# Mutating a minibinder against an ACT domain-containing protein

The target is an ACT domain-containing protein from Planctomycetota.

Target sequence: MSMQMPETERGYVPPSVRQFSVFLDNRVGKMLELLEMLEAAPDVHVRATCVLDSSDHAVVRLVCDNADGARFALRQNDFTFSELDILVFELVTDGSLREALRFLLAAEVNIAFTYPINRTGDGPPAMAIAVDDHTFAGQILLRKGFSLLGETELT

Starting binder: SRREFDKEYLKKNGYSEEQIRDILRHAGFSEEDIERIMKLDFTSEEGQAEYDEIAPGKRIVLGPARN

The predicted pose of the binder on its target:
């Protein structure tokens, strides 16, 4: 279930989700090692991965349903990573992504990337989106009737 | 294993300047702030303090040396 906050309140902080960017060298097996470690972590389930490969390293964007648990596991296993707050919104219709991007563009919000979220429940598909001002962007999307998901709703 | 961001540590452990910028970019720093950070002297208390002023709410965790 997504939570919607009053649309008229200034300063309201919309729900956001913590993404990890895990930096791996190009050695064979590092991606598998990462996933096996996360699967062993209690109450942590991977809901999205997005692999960025460059000439000298790989970066795995990672969303889990328990960010604190994921952080603990990543630290315990000595991974190098960055954290970023992103938005996750439901795709109720085939045009939902296009409309979300149109509203954000009209408000001059810069969009860095999007990727799908692997939900296990009966809710609509969900999309992650990274923007330069996620609070402002989240307020726009809520005002336009989109449902934003918090961490606990990614199950 | 529990290090906060440290540019000199990363350089010593084989990260290129572009990789270091990418770590910062993935933590949500603007390109302007990335350039400021890359000019700081992390061996000095003054450089570390300036990073802390730029970086509130940013989180980067460094693992051990890549080899």
């Amino acid at each position: 279930m997504s939570m919607q906050m009053p649309e008229t309140e200034r300063g309201y902080v919309p729900p956001s989700v913590r993404q990890f960017s895990v930096f791996l060298d190009n050695r064979v097996g590092k991606m598998l090692e990462l996933l096996e470690m996360l699967e062993a972590a209690p109450d942590v389930h991977v809901r999205a991965t997005c692999v960025l490969d460059s000439s000298d390293h790989a970066v795995v964007r990672l969303v889990c349903d328990n960010a604190d648990g994921a952080r603990f596991a990543l630290r315990q296993n000595d991974f190098t990573f960055s954290e970023l707050d992103i938005l996750v919104f439901e795709l109720v219709t085939d045009g939902s992504l296009r409309e979300a991007l149109r509203f954000l563009l009209a408000a001059e919000v810069n969009i860095a990337f999007t990727y799908p979220i692997n939900r296990t429940g009966d809710g609509p598909p969900a999309m992650a989106i990274a923007v330069d001002d996620h609070t402002f962007a989240g307020q726009i999307l809520l005002r336009k009737g989109f449902s934003l998901l918090g961490e606990t709703e990614l199950t | 294993s529990r290090r906060e961001f440290d540019k000199e540590y990363l350089k010593k452990n084989g990260y290129s300047e572009e990789q270091i910028r990418d770590i910062l970019r993935h933590a949500g720093f603007s390109e302007e702030d990335i350039e400021r950070i890359m000019k700081l002297d992390f061996t000095s208390e003054e450089g570390q303090a300036e990073y802390d002023e730029i970086a509130p709410g940013k989180r980067i965790v460094l693992g051990p040396a890549r080899n």

Nothing here was measured: every structure and outcome is a computed prediction.

1. Q: Binder loop residues Ser16 and Gly28 graze target Asp56 and Leu84, respectively. Does S16F with G28K improve predicted binding?

A: No, it makes predicted binding far worse, so the starting binder remains the parent sequence. The variant cannot be placed reliably on the target. Both mutations add bulk, but neither can be blamed individually.

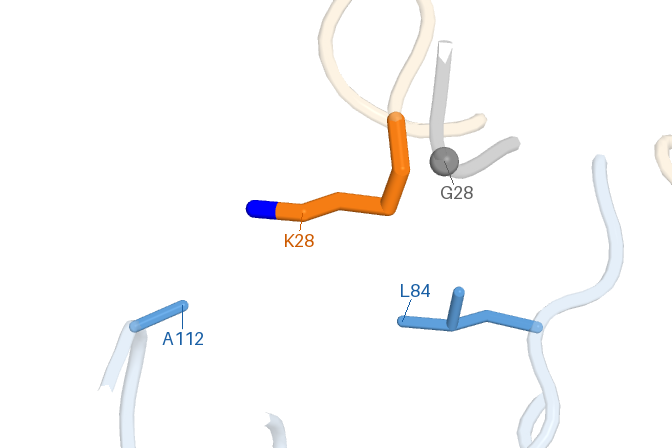
G28K near target Leu84 and Ala112, with the old side chain gray, the new one orange and target residues blue. Only one of the repeated predictions is pictured each time, with dashes for its possible hydrogen bonds; the text goes by what most predictions agree on, which may be fewer bonds.

2. Q: Binder loop residue Arg2 lies against target Arg75 and hydrogen-bonds to its backbone, while helical Ala27 skims target Ser82, Glu83 and Leu84. How would binding shift with R2K and A27R?

A: It is predicted to weaken greatly. No dependable binding arrangement emerges. Arginine may be too large for Ala27's place, although R2K could also be responsible.

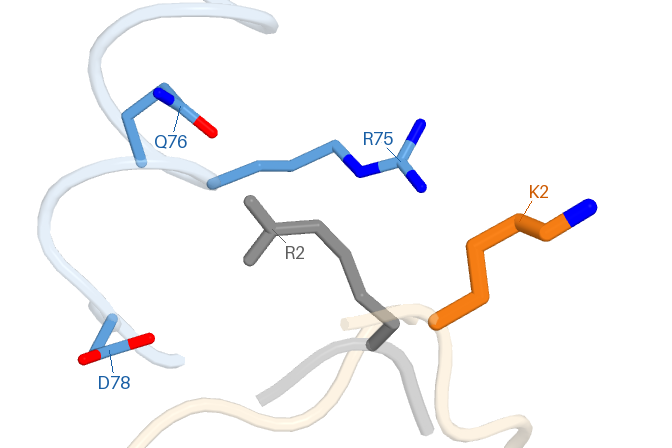
R2K with target Arg75, Gln76 and Asp78, the variant overlaid on the parent's pose.

3. Q: Ile60, in the binder's strand, lightly contacts target Phe81 and Ser82. Does I60D favor or disfavor binding?

A: It strongly disfavors predicted binding. The binder shifts, and Asp60 forms a salt bridge with target Arg18 but also presses against the like-charged target Glu83. Repulsion and the loss of a hydrophobic strand residue may outweigh the bridge.

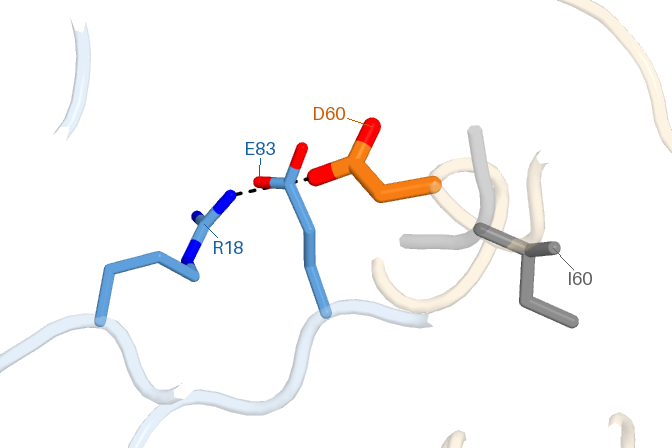
I60D with target Arg18 and Glu83, the old binder overlaid on the new pose.

4. Q: Binder loop residue Gly63 makes a backbone hydrogen bond to target Thr80. True or false: G63F would boost affinity.

A: False; predicted affinity falls sharply. Phe63 rests on Thr80 without that bond, and binder Arg59 loses its backbone pairing with target Glu83. Glycine's small size and flexibility probably let the two backbones meet.

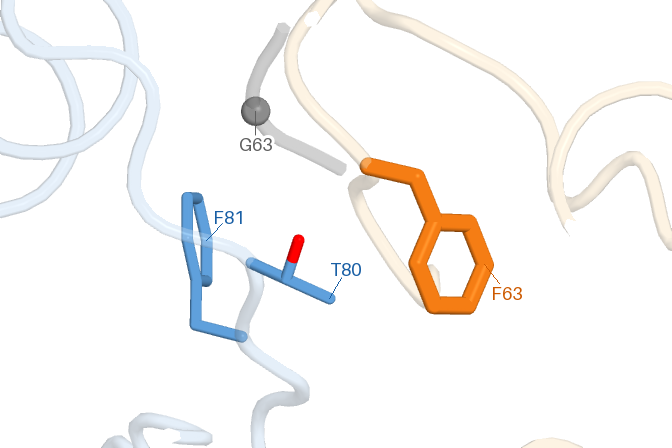
G63F with target Thr80 and Phe81, the old binder overlaid on the new pose.

5. Q: Binder loop residue Pro64 sits against target Asp78. Is P64K positive, negative or null for affinity?

A: Positive, according to the prediction, and this variant becomes the parent sequence. Lys64 keeps the contact and adds a backbone hydrogen bond with Asp78. The gain may come from freeing the backbone, since proline is rigid and has no amide hydrogen to donate. No salt bridge appears.

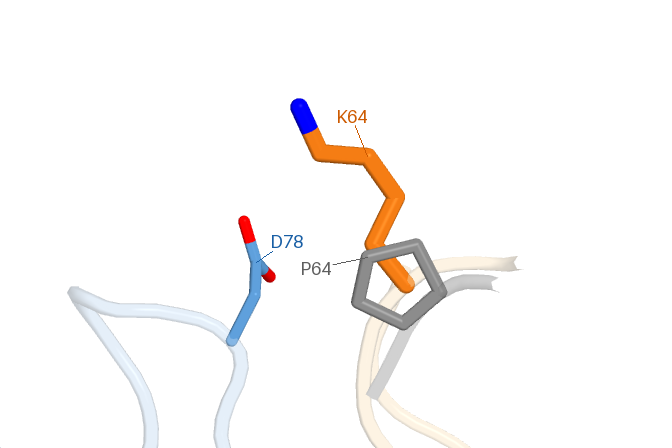
P64K beside target Asp78.

6. Q: Val61, in the binder's strand, pairs its backbone with target Phe81 and nestles against Phe81 and target Arg75. Might the V61I variant bind more poorly?

A: Yes, poorer binding is expected. Ile61 keeps those contacts, but the backbone bond between binder Lys64 and target Asp78 disappears. The extra methyl group may crowd a snug site.

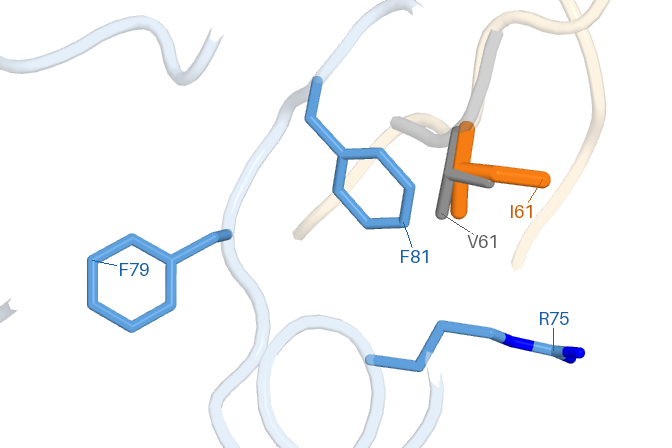
V61I among target Arg75, Phe79 and Phe81.

7. Q: Binder Gly28 only brushes target Leu84. Does G28R alone improve predicted binding?

A: No, it makes predicted binding much worse. Arg28 leans on Leu84 and forms a salt bridge with target Asp132, but hydrogen bonds from binder Ile23 to target Ser82 and binder His26 to target Ser21 are lost. A long side chain here seems to unseat the preceding helix, which would also fit the G28K variant.

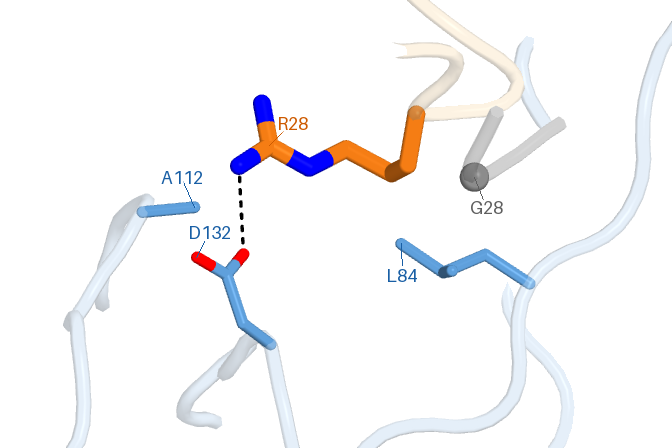
G28R with target Leu84, Ala112 and Asp132.

8. Q: In the binder's second helix, Ile23 touches target Phe23 and makes a backbone hydrogen bond to target Ser82, while Ala27 skims target Ser82 to Leu84. How would binding shift with I23L and A27K?

A: It would likely weaken a great deal, and the model settles on no trustworthy placement. Both variants with a long, basic residue at 27 fare badly, hinting at limited room, but each carries another mutation.

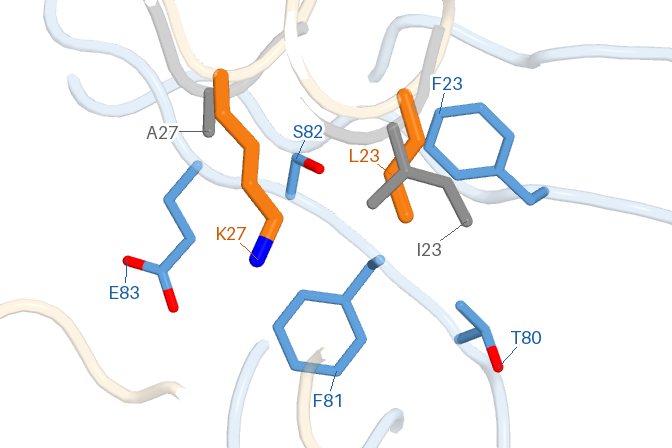
I23L and A27K with target Phe23 and Thr80 to Glu83, the variant overlaid on the parent's pose.

9. Q: Binder Val61 contacts target Arg75 and Phe81, while loop residue Ala65 has no lasting target partner. Does V61T with A65K favor or disfavor binding?

A: It favors predicted binding, and both mutations join P64K in the parent sequence. Thr61 keeps the backbone pairing and packing with Phe81, and Lys65 just reaches target Asp78. Valine-sized threonine may suit the polar surroundings, or lysine may complement the aspartate; their contributions cannot be separated. Binder Lys64 loses its backbone bond to Asp78, so that bond appears dispensable.

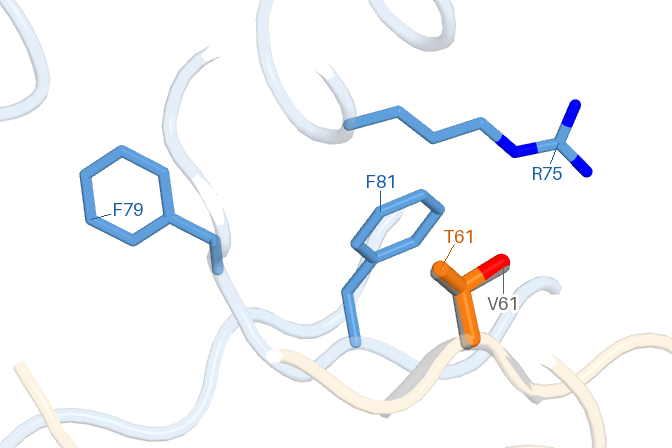
V61T among target Arg75, Phe79 and Phe81.

10. Q: Binder loop residue Leu62 makes glancing contact with target Phe79 and Thr80. True or false: L62A would boost affinity.

A: False; predicted affinity stays about level, and the parent sequence is kept. Ala62 still grazes Thr80, which binder Tyr15 and Ile23 now contact, while binder Gln19 loses its hydrogen bond to target Asp56. Leucine's bulk apparently contributes little.

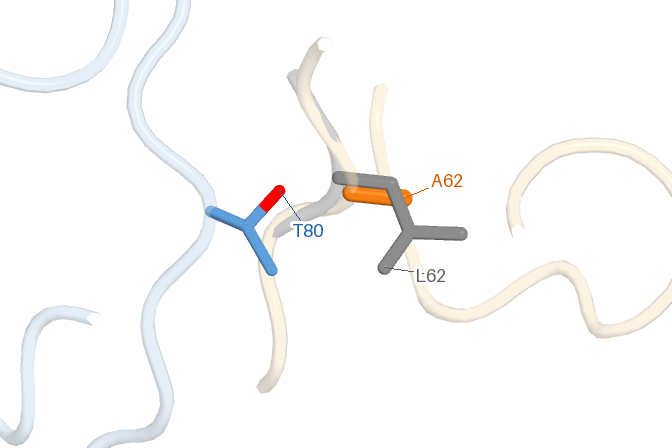
L62A beside target Thr80.

11. Q: Binder Gly28 brushes target Leu84. Binder strand residue Arg59 pairs its backbone with target Glu83, near the like-charged target Arg18, Arg71 and Arg75. Is G28E with R59E positive, negative or null for affinity?

A: Strongly negative, as modelled. Glu59 gains a salt bridge with Arg18 but sits near Glu83's negative charge. Glu28 presses on Leu84, and the helix loses its hydrogen bonds to target Ser21 and Ser82, as with G28R. That echo points to bulk at 28, without clearing R59E.

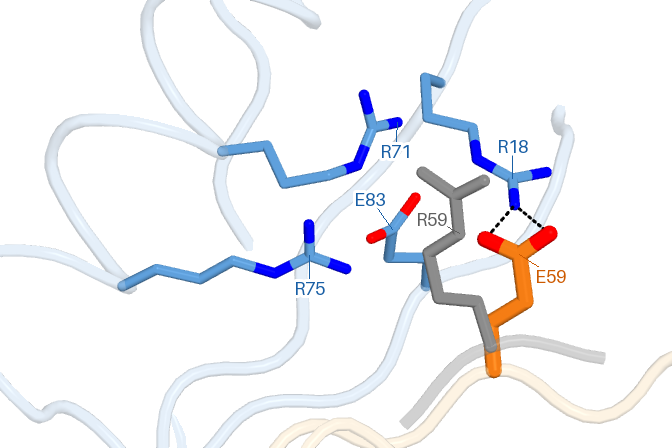
R59E with target Arg18, Arg71, Arg75 and Glu83.

12. Q: Binder helix residue His26 hydrogen-bonds to target Ser21 and fits against target Ser21, Phe23 and Val59. Might the H26F variant bind more poorly?

A: Yes, it should bind less well. Phe26 extends the packing to target Leu52 and Arg61, and its backbone takes over binder Ile23's bond to target Ser82. However, its ring cannot hydrogen-bond to Ser21, and the wider contact apparently does not compensate.

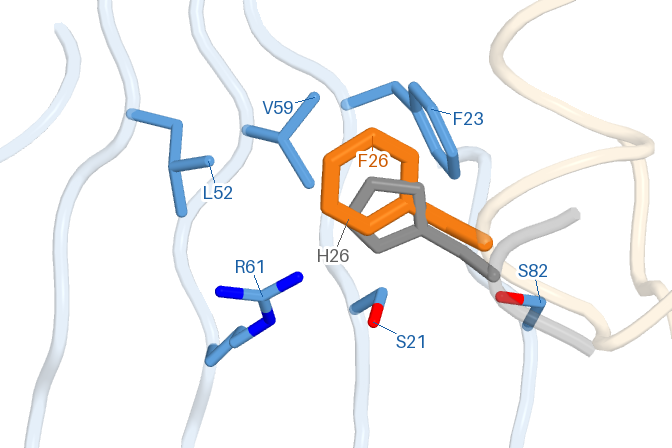
H26F among target Ser21, Phe23, Leu52, Val59, Arg61 and Ser82.

13. Q: Binder helix residue Asp22 rests on target Phe23. Does D22N improve predicted binding?

A: No, it is roughly neutral and is not kept. The similarly shaped Asn22 stays on Phe23, suggesting that the charge matters little. Binder Gln19 again loses its hydrogen bond to target Asp56, without evident cost.

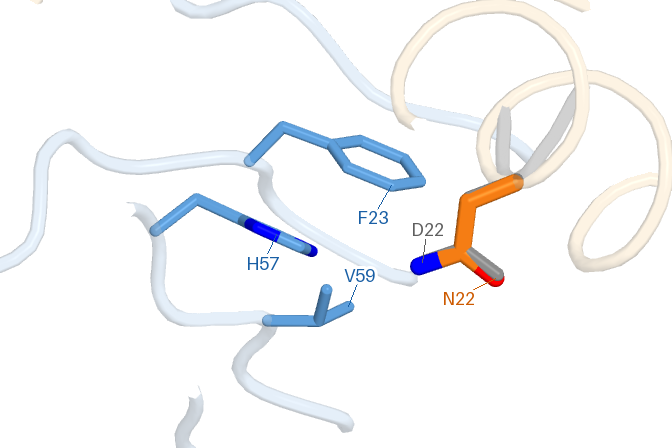
D22N with target Phe23, His57 and Val59.

14. Q: Glu45, in the binder's fourth helix, has no persistent contact with the target. How would binding shift with E45P?

A: Predicted binding hardly moves, and the parent sequence stands. Pro45 also stays clear of the target. Proline often disrupts helices, but any effect here seems not to reach the interface.

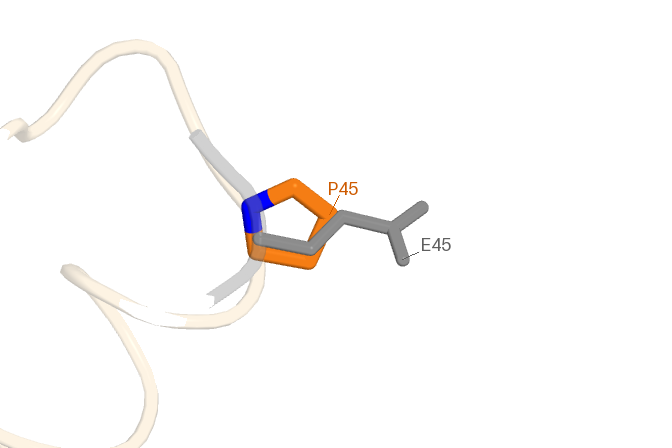
E45P, with no target residue near enough to draw.

15. Q: Binder Thr61 pairs with and lies against target Phe81, while terminal Asn67 loosely touches target Leu24, Asp25, Lys30 and Asn77 to Phe79. Does T61Q with N67V favor or disfavor binding?

A: It disfavors predicted binding. Gln61 keeps the pairing and adds a hydrogen bond to target Arg75, while Val67 only grazes Asp25. Together with V61I, this suggests that position 61 prefers a small residue, though N67V may bear the cost instead.

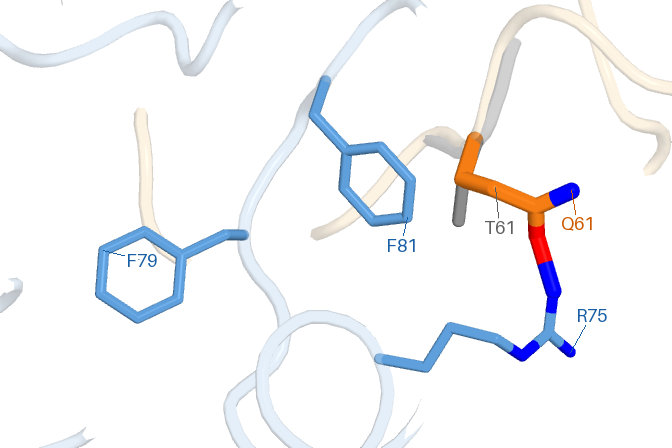
T61Q among target Arg75, Phe79 and Phe81.

16. Q: Binder Leu62 skims target Phe79 and Thr80. True or false: L62Q would boost affinity.

A: False; predicted affinity is essentially unchanged, so leucine stays. Gln62 touches the same residues just as lightly. With alanine also tolerated, this position seems to need neither bulk nor hydrophobicity.

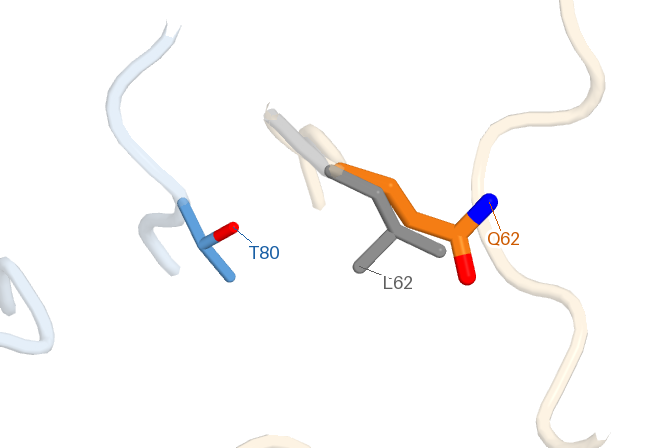
L62Q beside target Thr80.

17. Q: Binder helix residue Gln19 hydrogen-bonds to target Asp56 and touches target His57, while binder Arg59 pairs its backbone with target Glu83. Is Q19E with R59V positive, negative or null for affinity?

A: Null, most likely, and neither mutation is kept. Glu19 lies on target Phe23 and His57, and binder Ser16 takes up a hydrogen bond to Asp56. Val59 preserves the pairing without placing a positive charge near the target's arginines. The backbone may matter most at 59, though the mutations could offset each other.

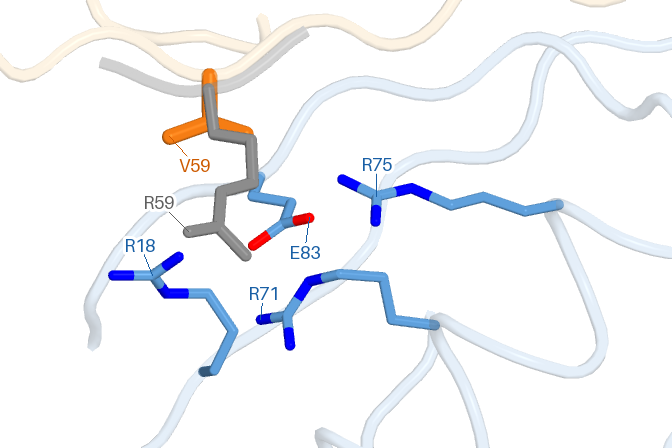
R59V with target Arg18, Arg71, Arg75 and Glu83.

The best design is variant 9, which carries V61T, P64K and A65K. It has a confidently modelled interface and is predicted to bind far better than the starting binder.

Final binder: SRREFDKEYLKKNGYSEEQIRDILRHAGFSEEDIERIMKLDFTSEEGQAEYDEIAPGKRITLGKKRN

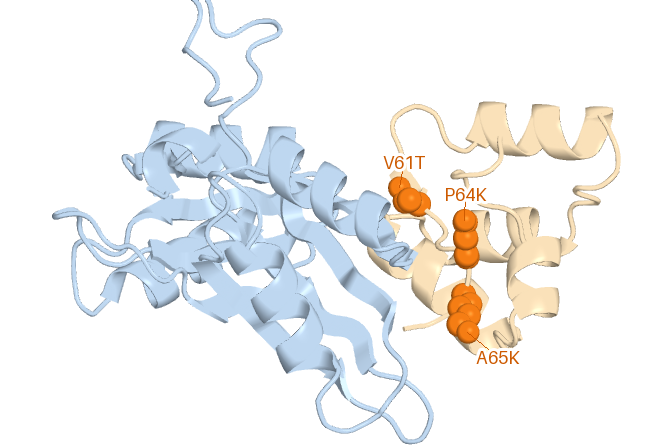
The final complex, with the target pale blue, the binder pale orange and side chains that differ from the start as orange spheres.

The predictions favor a binder that pairs its backbone with the target's Thr80 to Glu83 strand through positions 59, 61 and 63. They prefer a small residue such as threonine at 61, glycine at 63, and isoleucine over aspartate at 60. Near target Asp78, they favor lysine over proline at 64, and possibly lysine at 65. Binder Arg66, never varied, forms a salt bridge with target Asp25.

On the helix, binder Asp22, Ile23 and His26 cover target Phe23, and the predictions favor a ring at 26 that can hydrogen-bond to target Ser21. Binder positions 22, 45 and 62 tolerate the substitutions tried. The changes to avoid are bulk at 28 and 63, probably also at 27 and 61, and salt bridges gained at the expense of the existing fit.